The target is an OmpA family protein from Comamonadaceae, possibly a single domain of it.

Target sequence: MVQQLKTPPRLRSLRNLAVEATGGAQAQAPERPSLSLLIQFDFNSARVRPQSQQALLNLSQALLTPELASSRFAVEGHTDAKGNEDYNLKLSAQRAQAVADFLKARGVTEERLVAAGKGATELANSESPYAPENRRVRIVNLN

Starting binder: QRFSPEQLRQIRAGLRQMRSTYGRMIARARRRHDPAKAARLRRILRRDMRDHVRELEEAAGLGDGDGNGDPAVFELLEEDQ

Modelled complex:
């Protein structure tokens, strides 16, 4: 416990971005700085469940820090493989936009955000296409 | 707690898709002589089917733990064997 609380504030902020209100989050991917959040949505909806609102608040705070304030970000929606491809692309785009709208309401300017739906085309766990970890929002630093 | 006919159709469609997807993956594992992977995929299939029913139960406001009480759902889950 004490060692985790000693994490530097910036690294702690990135770790907090990785925390999901209802489950764990992933560390950023190697190629572009990125962060995956297991954001919980209502079934077949772009409505963010209350359990995930704290994760989005933490994200907004991190995006407003001086370290990130000049960066632009992709907000990528991802689904599991349930349903058809076109539906999943649309749903994931709507979910990405809902997250972007949440961030804008918290002071992140629209010019800093690009919302995109990926559907089930980039599964986090390809061996378990329907697993809940595939249902995520990925934040990618575009700079 | 009973699902509506529309909710049962959603459950059935999801279970059918899962069985089809994992069925192809299991067949591939068997052709490659990998019975451990085939067994793992069967376990993943059963877990994902249960999670699908639970997620629809929560979306319908039917409570948190006894979707197994609906006889129609029990039949759908047992069709795998």
């Amino acid at each position: 416990m004490v060692q985790q609380l000693k994490t530097p504030p910036r690294l702690r902020s990135l770790r907090n971005l990785a925390v999901e209100a209802t489950g764990g989050a992933q560390a950023q991917a190697p190629e572009r700085p990125s962060l995956s959040l297991l954001i919980q949505f209502d079934f077949n909806s772009a409505r963010v469940r209350p359990q995930s609102q704290q994760a989005l608040l933490n994200l907004s705070q991190a995006l407003l820090t001086p370290e990130l304030a000049s960066s632009r970000f992709a907000v990528e929606g991802h689904t599991d493989a349930k349903g058809n491809e076109d539906y999943n692309l649309k749903l994931s785009a709507q979910r990405a936009q809902a997250v972007a709208d949440f961030l804008k309401a918290r002071g992140v300017t629209e010019e800093r955000l690009v919302a995109a739906g990926k559907g089930a085309t980039e599964l986090a766990n390809s061996e378990s296409p329907y697993a809940p970890e595939n249902r995520r929002v990925r934040i990618v630093n575009l700079n | 707690q009973r699902f509506s006919p529309e909710q049962l159709r959603q459950i059935r469609a999801g279970l059918r898709q899962m069985r089809s997807t994992y069925g192809r993956m299991i067949a591939r594992a068997r052709r490659r002589h990998d019975p451990a992977k085939a067994a793992r995929l069967r376990r993943i299939l059963r877990r994902d089917m249960r999670d699908h029913v639970r997620e629809l139960e929560e979306a319908a406001g039917l409570g948190d733990g006894d979707g197994n009480g609906d006889p129609a759902v029990f039949e759908l889950l047992e069709e795998d064997q």

All structures and binding outcomes here are computed, and none has been checked by experiment.

## Round 1: T21Y and E78D

With T21Y and E78D in the binder, computed binding went down. T21, on helix 1, had hydrogen-bonded to the target's Y130. The larger tyrosine lay against Y130 and P129 without that bond, and the binder's H52 also lost its hydrogen bond to target K82. Position 78, on helix 3, had no lasting contact either way, making T21Y the likelier cause. The starting binder remained the working design.

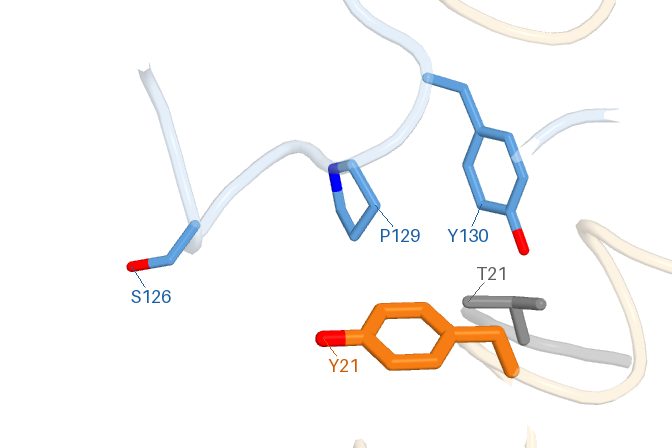
T21Y near target S126, P129 and Y130, with the old side chain gray, the new one orange and the target's residues blue. The close-ups each come from a single predicted structure, whose polar contacts are dashed; the text goes by what most predictions agree on, which may be fewer bonds.

## Round 2: R2E and Q17E

R2E and Q17E brought a predicted loss and were dropped. Binder position 2 stayed clear of the interface. On helix 1, Q17 had hydrogen-bonded to the target backbone at A81 and G83, and glutamate kept only the G83 bond. Unlike glutamine, a charged glutamate cannot donate a hydrogen bond, which may explain the result, though it was not tested alone.

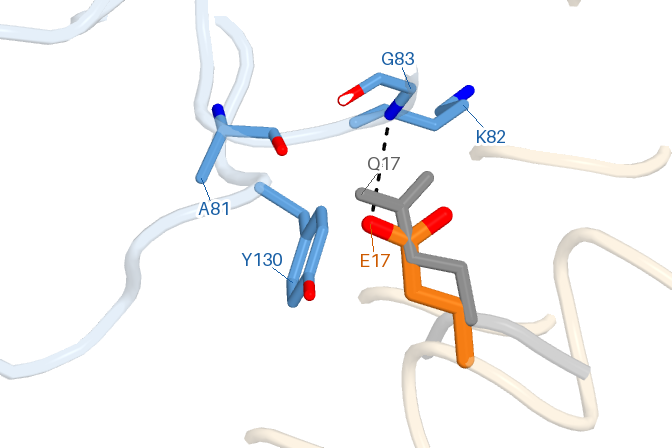
Q17E with target A81, K82, G83 and Y130.

## Round 3: R40V and E55T

Computed binding fell sharply with R40V and E55T, and neither was kept. Both removed salt bridges from helix 2: R40 had paired with the target's E127, and E55 with its K82 and R135. Short, neutral side chains cannot make such pairs. The variant could not be placed reliably on the target, and each mutation's share is unknown.

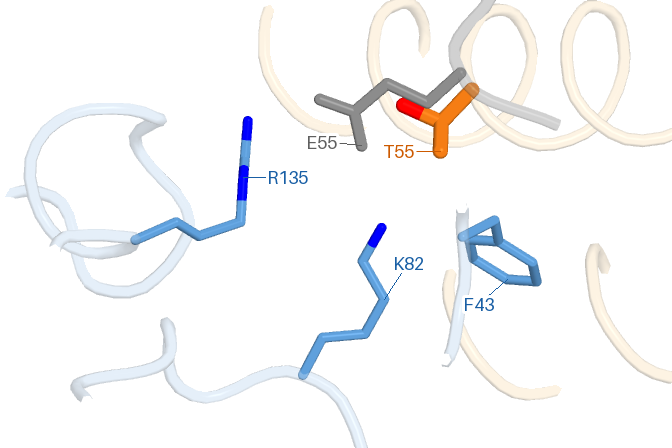
E55T with target F43, K82 and R135.

## Round 4: K37A and R40Y

The pair K37A and R40Y gave a large predicted loss and was discarded. On helix 2, K37 had only grazed the target's E127, while R40 formed a salt bridge with it. Removing both positive charges may have left that glutamate without a partner, but there was no trustworthy model of the complex to confirm it.

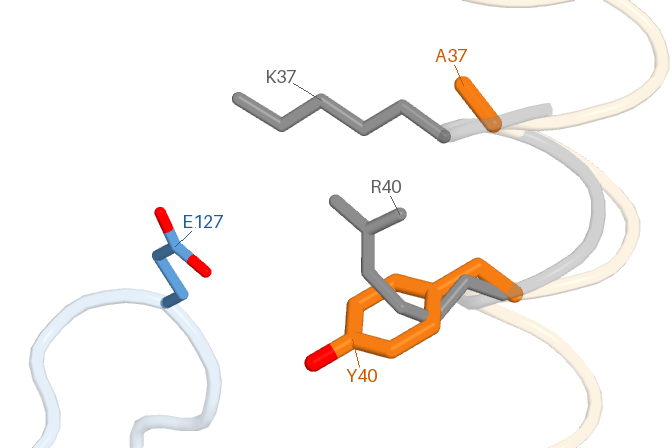
R40Y and K37A beside target E127.

## Round 5: Y22F

Y22F lowered computed binding, so the tyrosine stayed. Either ring rested against the target's P129 and Y130 from helix 1, although with phenylalanine the binder's Q17 no longer touched Y130. The missing hydroxyl evidently mattered, but it had no hydrogen bond to the target at this stage, and the contacts explain little.

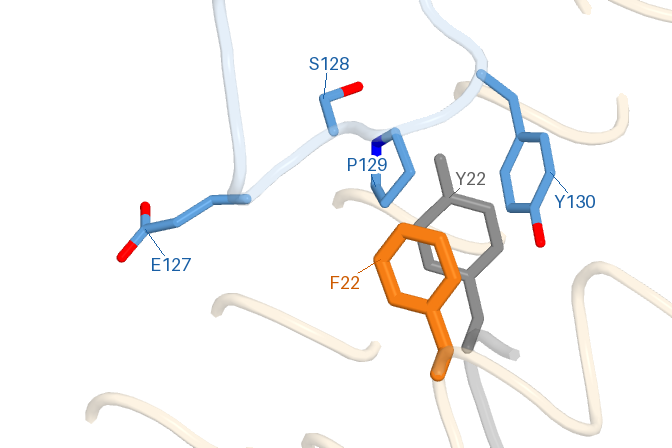
Y22F beside target E127, S128, P129 and Y130.

## Round 6: H52E

H52E caused a steep predicted loss and was set aside. The histidine, on helix 2, had lain against the target's K82 and hydrogen-bonded to it. Glutamate might seem a natural partner for lysine, yet the variant had no dependable binding arrangement. Perhaps the ring's shape was needed, or another acid was unwelcome between the binder's D48 and E55.

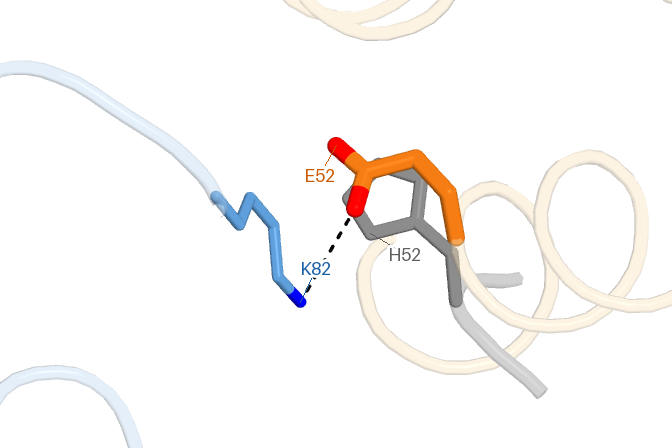
H52E next to target K82.

## Round 7: G14T

With G14T, computed binding went up. The glycine on helix 1 had made no lasting contact, whereas threonine reached the target's K82, and the binder's M18 now touched that lysine too. Lysine has a long hydrocarbon stem, and covering more of it probably helped. G14T entered the working design.

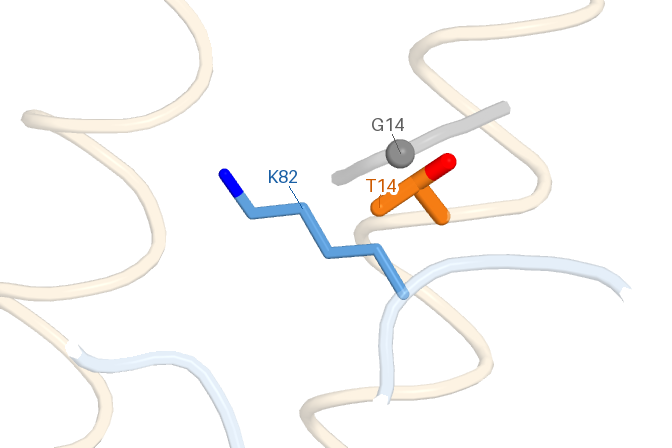
G14T next to target K82.

## Round 8: L56R

L56R left computed binding about level and was not adopted. Like leucine, arginine leaned on the target's F43 from helix 2, presumably using its nonpolar stem. The binder's E55 also came to touch F43, while the R40 salt bridge to target E127 and the H52 hydrogen bond to target K82 disappeared. These shifts may have offset each other.

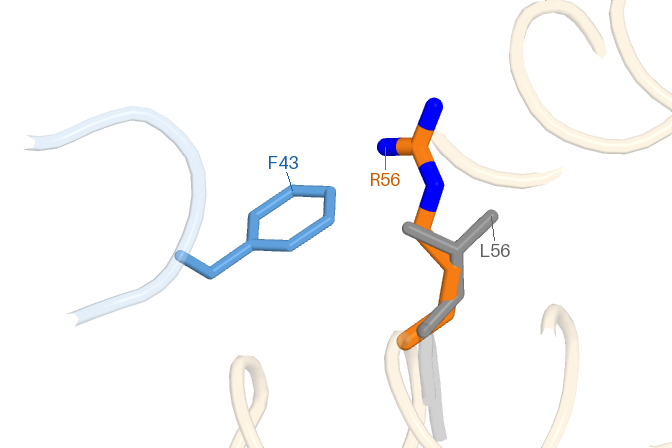
L56R beside target F43.

## Round 9: D48E

D48E made no appreciable difference to computed binding. The aspartate, on helix 2, had touched the target's Y130 and hydrogen-bonded to its S128. The longer glutamate lay against both and bonded to the backbone of target A131 instead, while the binder's R47 lost its own bond to S128. This looked like an even trade, and the working design kept D48.

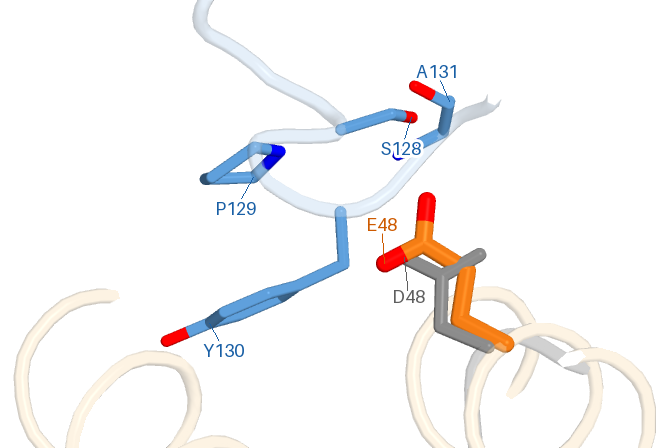
D48E with target S128, P129, Y130 and A131.

## Round 10: M18W and H52W

A large predicted loss followed M18W and H52W, and both were dropped. M18 on helix 1 had touched the target's K82 and Y130, and H52 on helix 2 had also met K82. Bulky tryptophans on both sides of that lysine may have crowded it, though the modelled complex was too uncertain to show a clash.

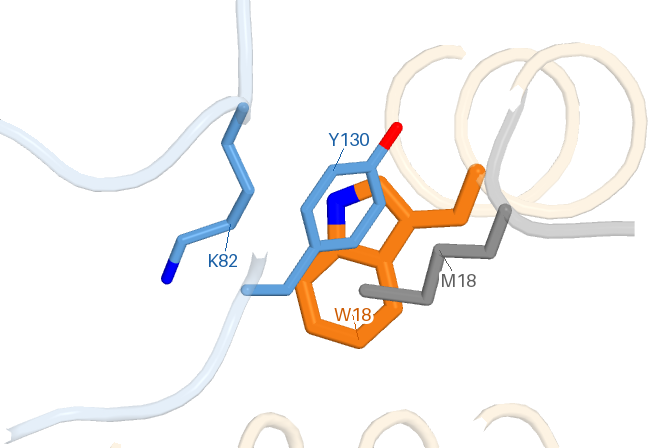
M18W with target K82 and Y130.

## Round 11: H52Y and L56Y

Computed binding declined with H52Y and L56Y, so the working design was unchanged. Both tyrosines touched the target's F43, and Y52 still lay against target K82, but without the histidine's hydrogen bond. The binder's E55 also lost its salt bridge to K82. Extra aromatic contact apparently did not repay the polar interactions given up.

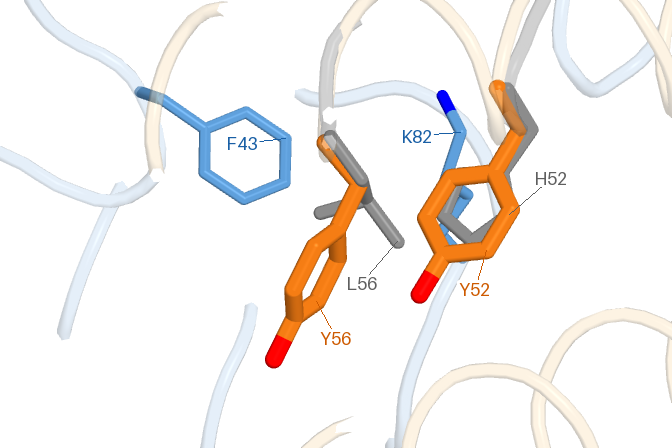
H52Y and L56Y with target F43 and K82.

## Round 12: D48M

D48M sent computed binding far down and was not kept. Methionine is a poor substitute for the carboxylate that had hydrogen-bonded to the target's S128 beside Y130, and no convincing complex emerged. Since glutamate had been tolerated, the site probably called for an acidic or hydrogen-bonding tip.

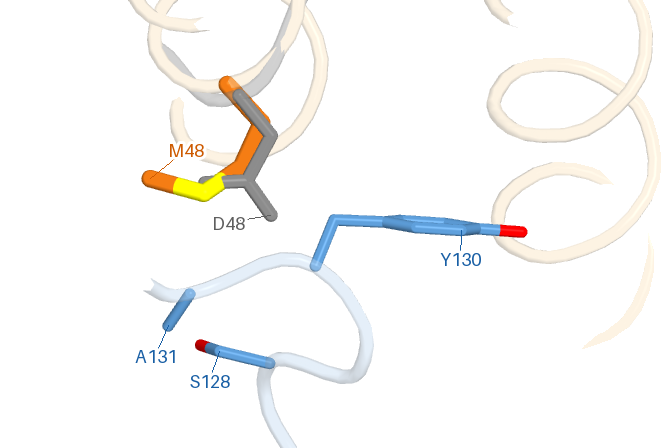
D48M near target S128, Y130 and A131.

## Round 13: I44N and A59L

Together, I44N and A59L produced a predicted gain. On helix 2, I44 had simply rested against the target's S128, whereas asparagine hydrogen-bonded to the backbone of target E127. The binder's L41 also came into contact with E127. At the far end of the helix, leucine kept alanine's contact with target F43 and offered more nonpolar surface. Either mutation could have helped, and both joined G14T in the working design.

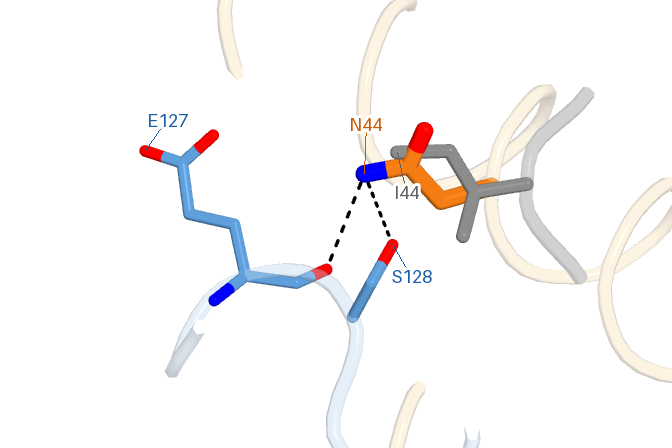
I44N beside target E127 and S128.

## Round 14: L41A

Computed binding held roughly steady with L41A. Shortening this helix 2 side chain removed its new contact with the target's E127, suggesting that the contact contributed little. The working design retained leucine.

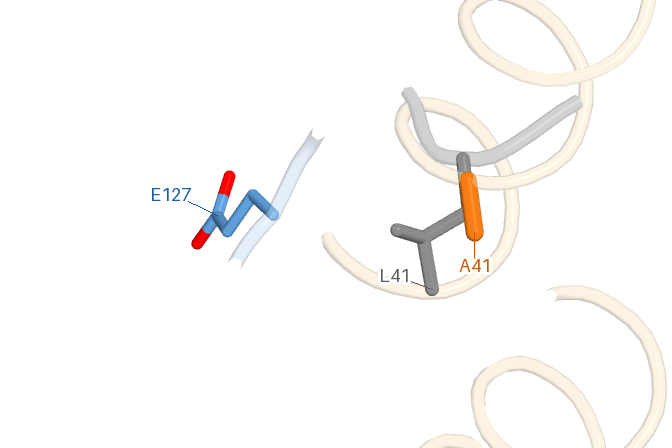
L41A near target E127.

## Round 15: M18Q and K37G

M18Q with K37G led to a large predicted loss, and neither went forward. Glutamine at 18 kept methionine's contact with the target's Y130 but not with K82, and the binder's Q17 lost its hydrogen bond to the backbone of target A81. Glycine at 37 gave up the lysine's contact with target E127 and may also have loosened helix 2. Their effects could not be separated.

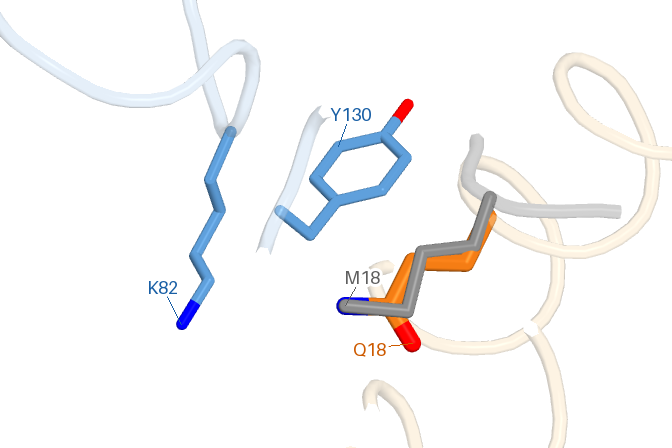
M18Q with target K82 and Y130.

## Round 16: D48E

D48E, now made alongside N44 and L59, raised computed binding and was carried into the working design. Here the aspartate had only touched the target's Y130. Glutamate hydrogen-bonded to target S128 and the Y130 backbone, and nestled against S128, Y130 and A131. The binder's Y22 gained a bond to the backbone of target E127, while H52 lost its bond to K82. In round 9 aspartate had already bonded to S128, so the longer side chain probably had more to add this time.

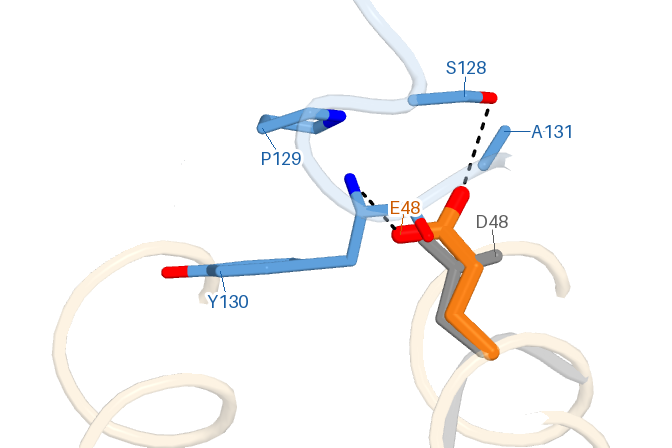
D48E with target S128, P129, Y130 and A131.

## Round 17: Y22R and L41I

Computed binding dropped steeply with Y22R and L41I, leaving the working design as it was. The variant's position on the target was uncertain. Y22 had covered the target's P129 and Y130 while bonding to the E127 backbone, a fit that flexible arginine would struggle to copy. L41 had touched E127 but had tolerated alanine, so Y22R was the stronger suspect.

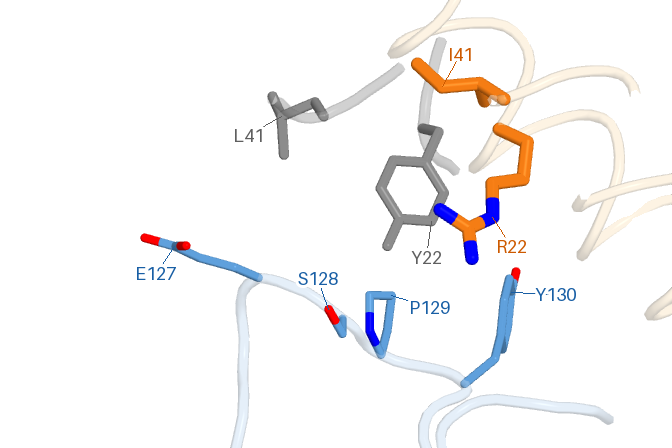
Y22R and L41I near target E127, S128, P129 and Y130.

## Round 18: E48N and E55K

E48N and E55K gave a large predicted loss and were rejected. Asparagine at 48 lacked the reach and charge of the glutamate that had bonded to the target's S128 and Y130 backbone. Lysine at 55 put a positive charge where glutamate had paired with the target's K82 and R135. Either could have been damaging, and no reliable structure was available to tell them apart.

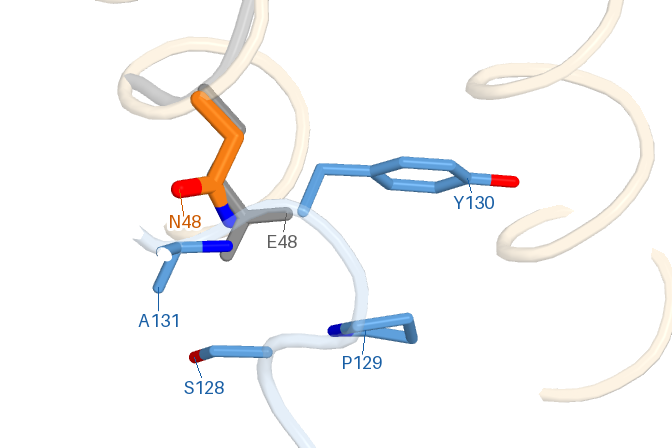
E48N, with the variant laid onto the earlier design's pose, beside target S128, P129, Y130 and A131.

## The final design

The best design was the one from round 16, carrying G14T, I44N, D48E and A59L. It showed a large predicted gain over the start, and its interface was modelled with confidence.

Final binder: QRFSPEQLRQIRATLRQMRSTYGRMIARARRRHDPAKAARLRRNLRREMRDHVRELEELAGLGDGDGNGDPAVFELLEEDQ

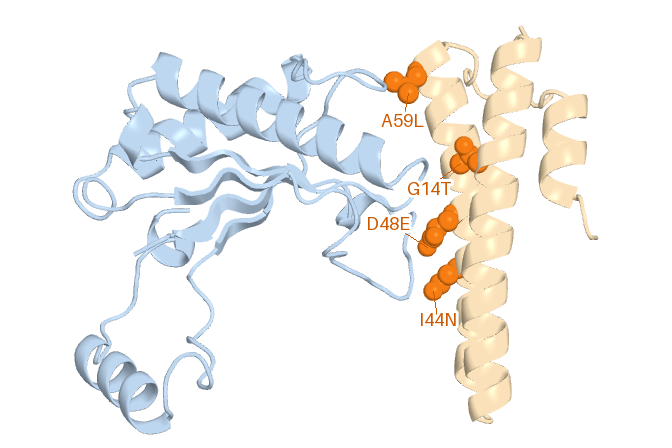
The whole final complex, with the target pale blue, the binder pale orange and side chains that differ from the start as orange spheres.

## What the predictions favor

Along the target's E127–A131 loop, the predictions favored close packing combined with hydrogen bonds. Binder Y22 lay over P129 and Y130 and did better than phenylalanine, with M18, T21 and M25 completing the cover. Position 48 suited an acid, best of all glutamate once N44 and L59 were present. N44 bonded to the E127 backbone and S128, although its benefit was never separated from that of L59. R40 paired with E127, and both variants replacing it fared badly, each with a second mutation.

Around the target's K82, the favored binder placed T14, M18 and H52 against the lysine, Q17 on the neighboring backbone, and E55 opposite the charges of K82 and R135. Histidine was preferred at 52, even though its hydrogen bond proved dispensable. Target F43 was met by leucines at 56 and 59. Position 56 also accepted arginine, and position 41 alanine.

The predictions argued most directly against methionine at 48, glutamate at 52 and removing the Y22 hydroxyl. Paired mutations also cautioned against bulky aromatics at 18, 21 and 52, losing the hydrogen-bond donor at 17, and neutralizing or reversing the charge at 55.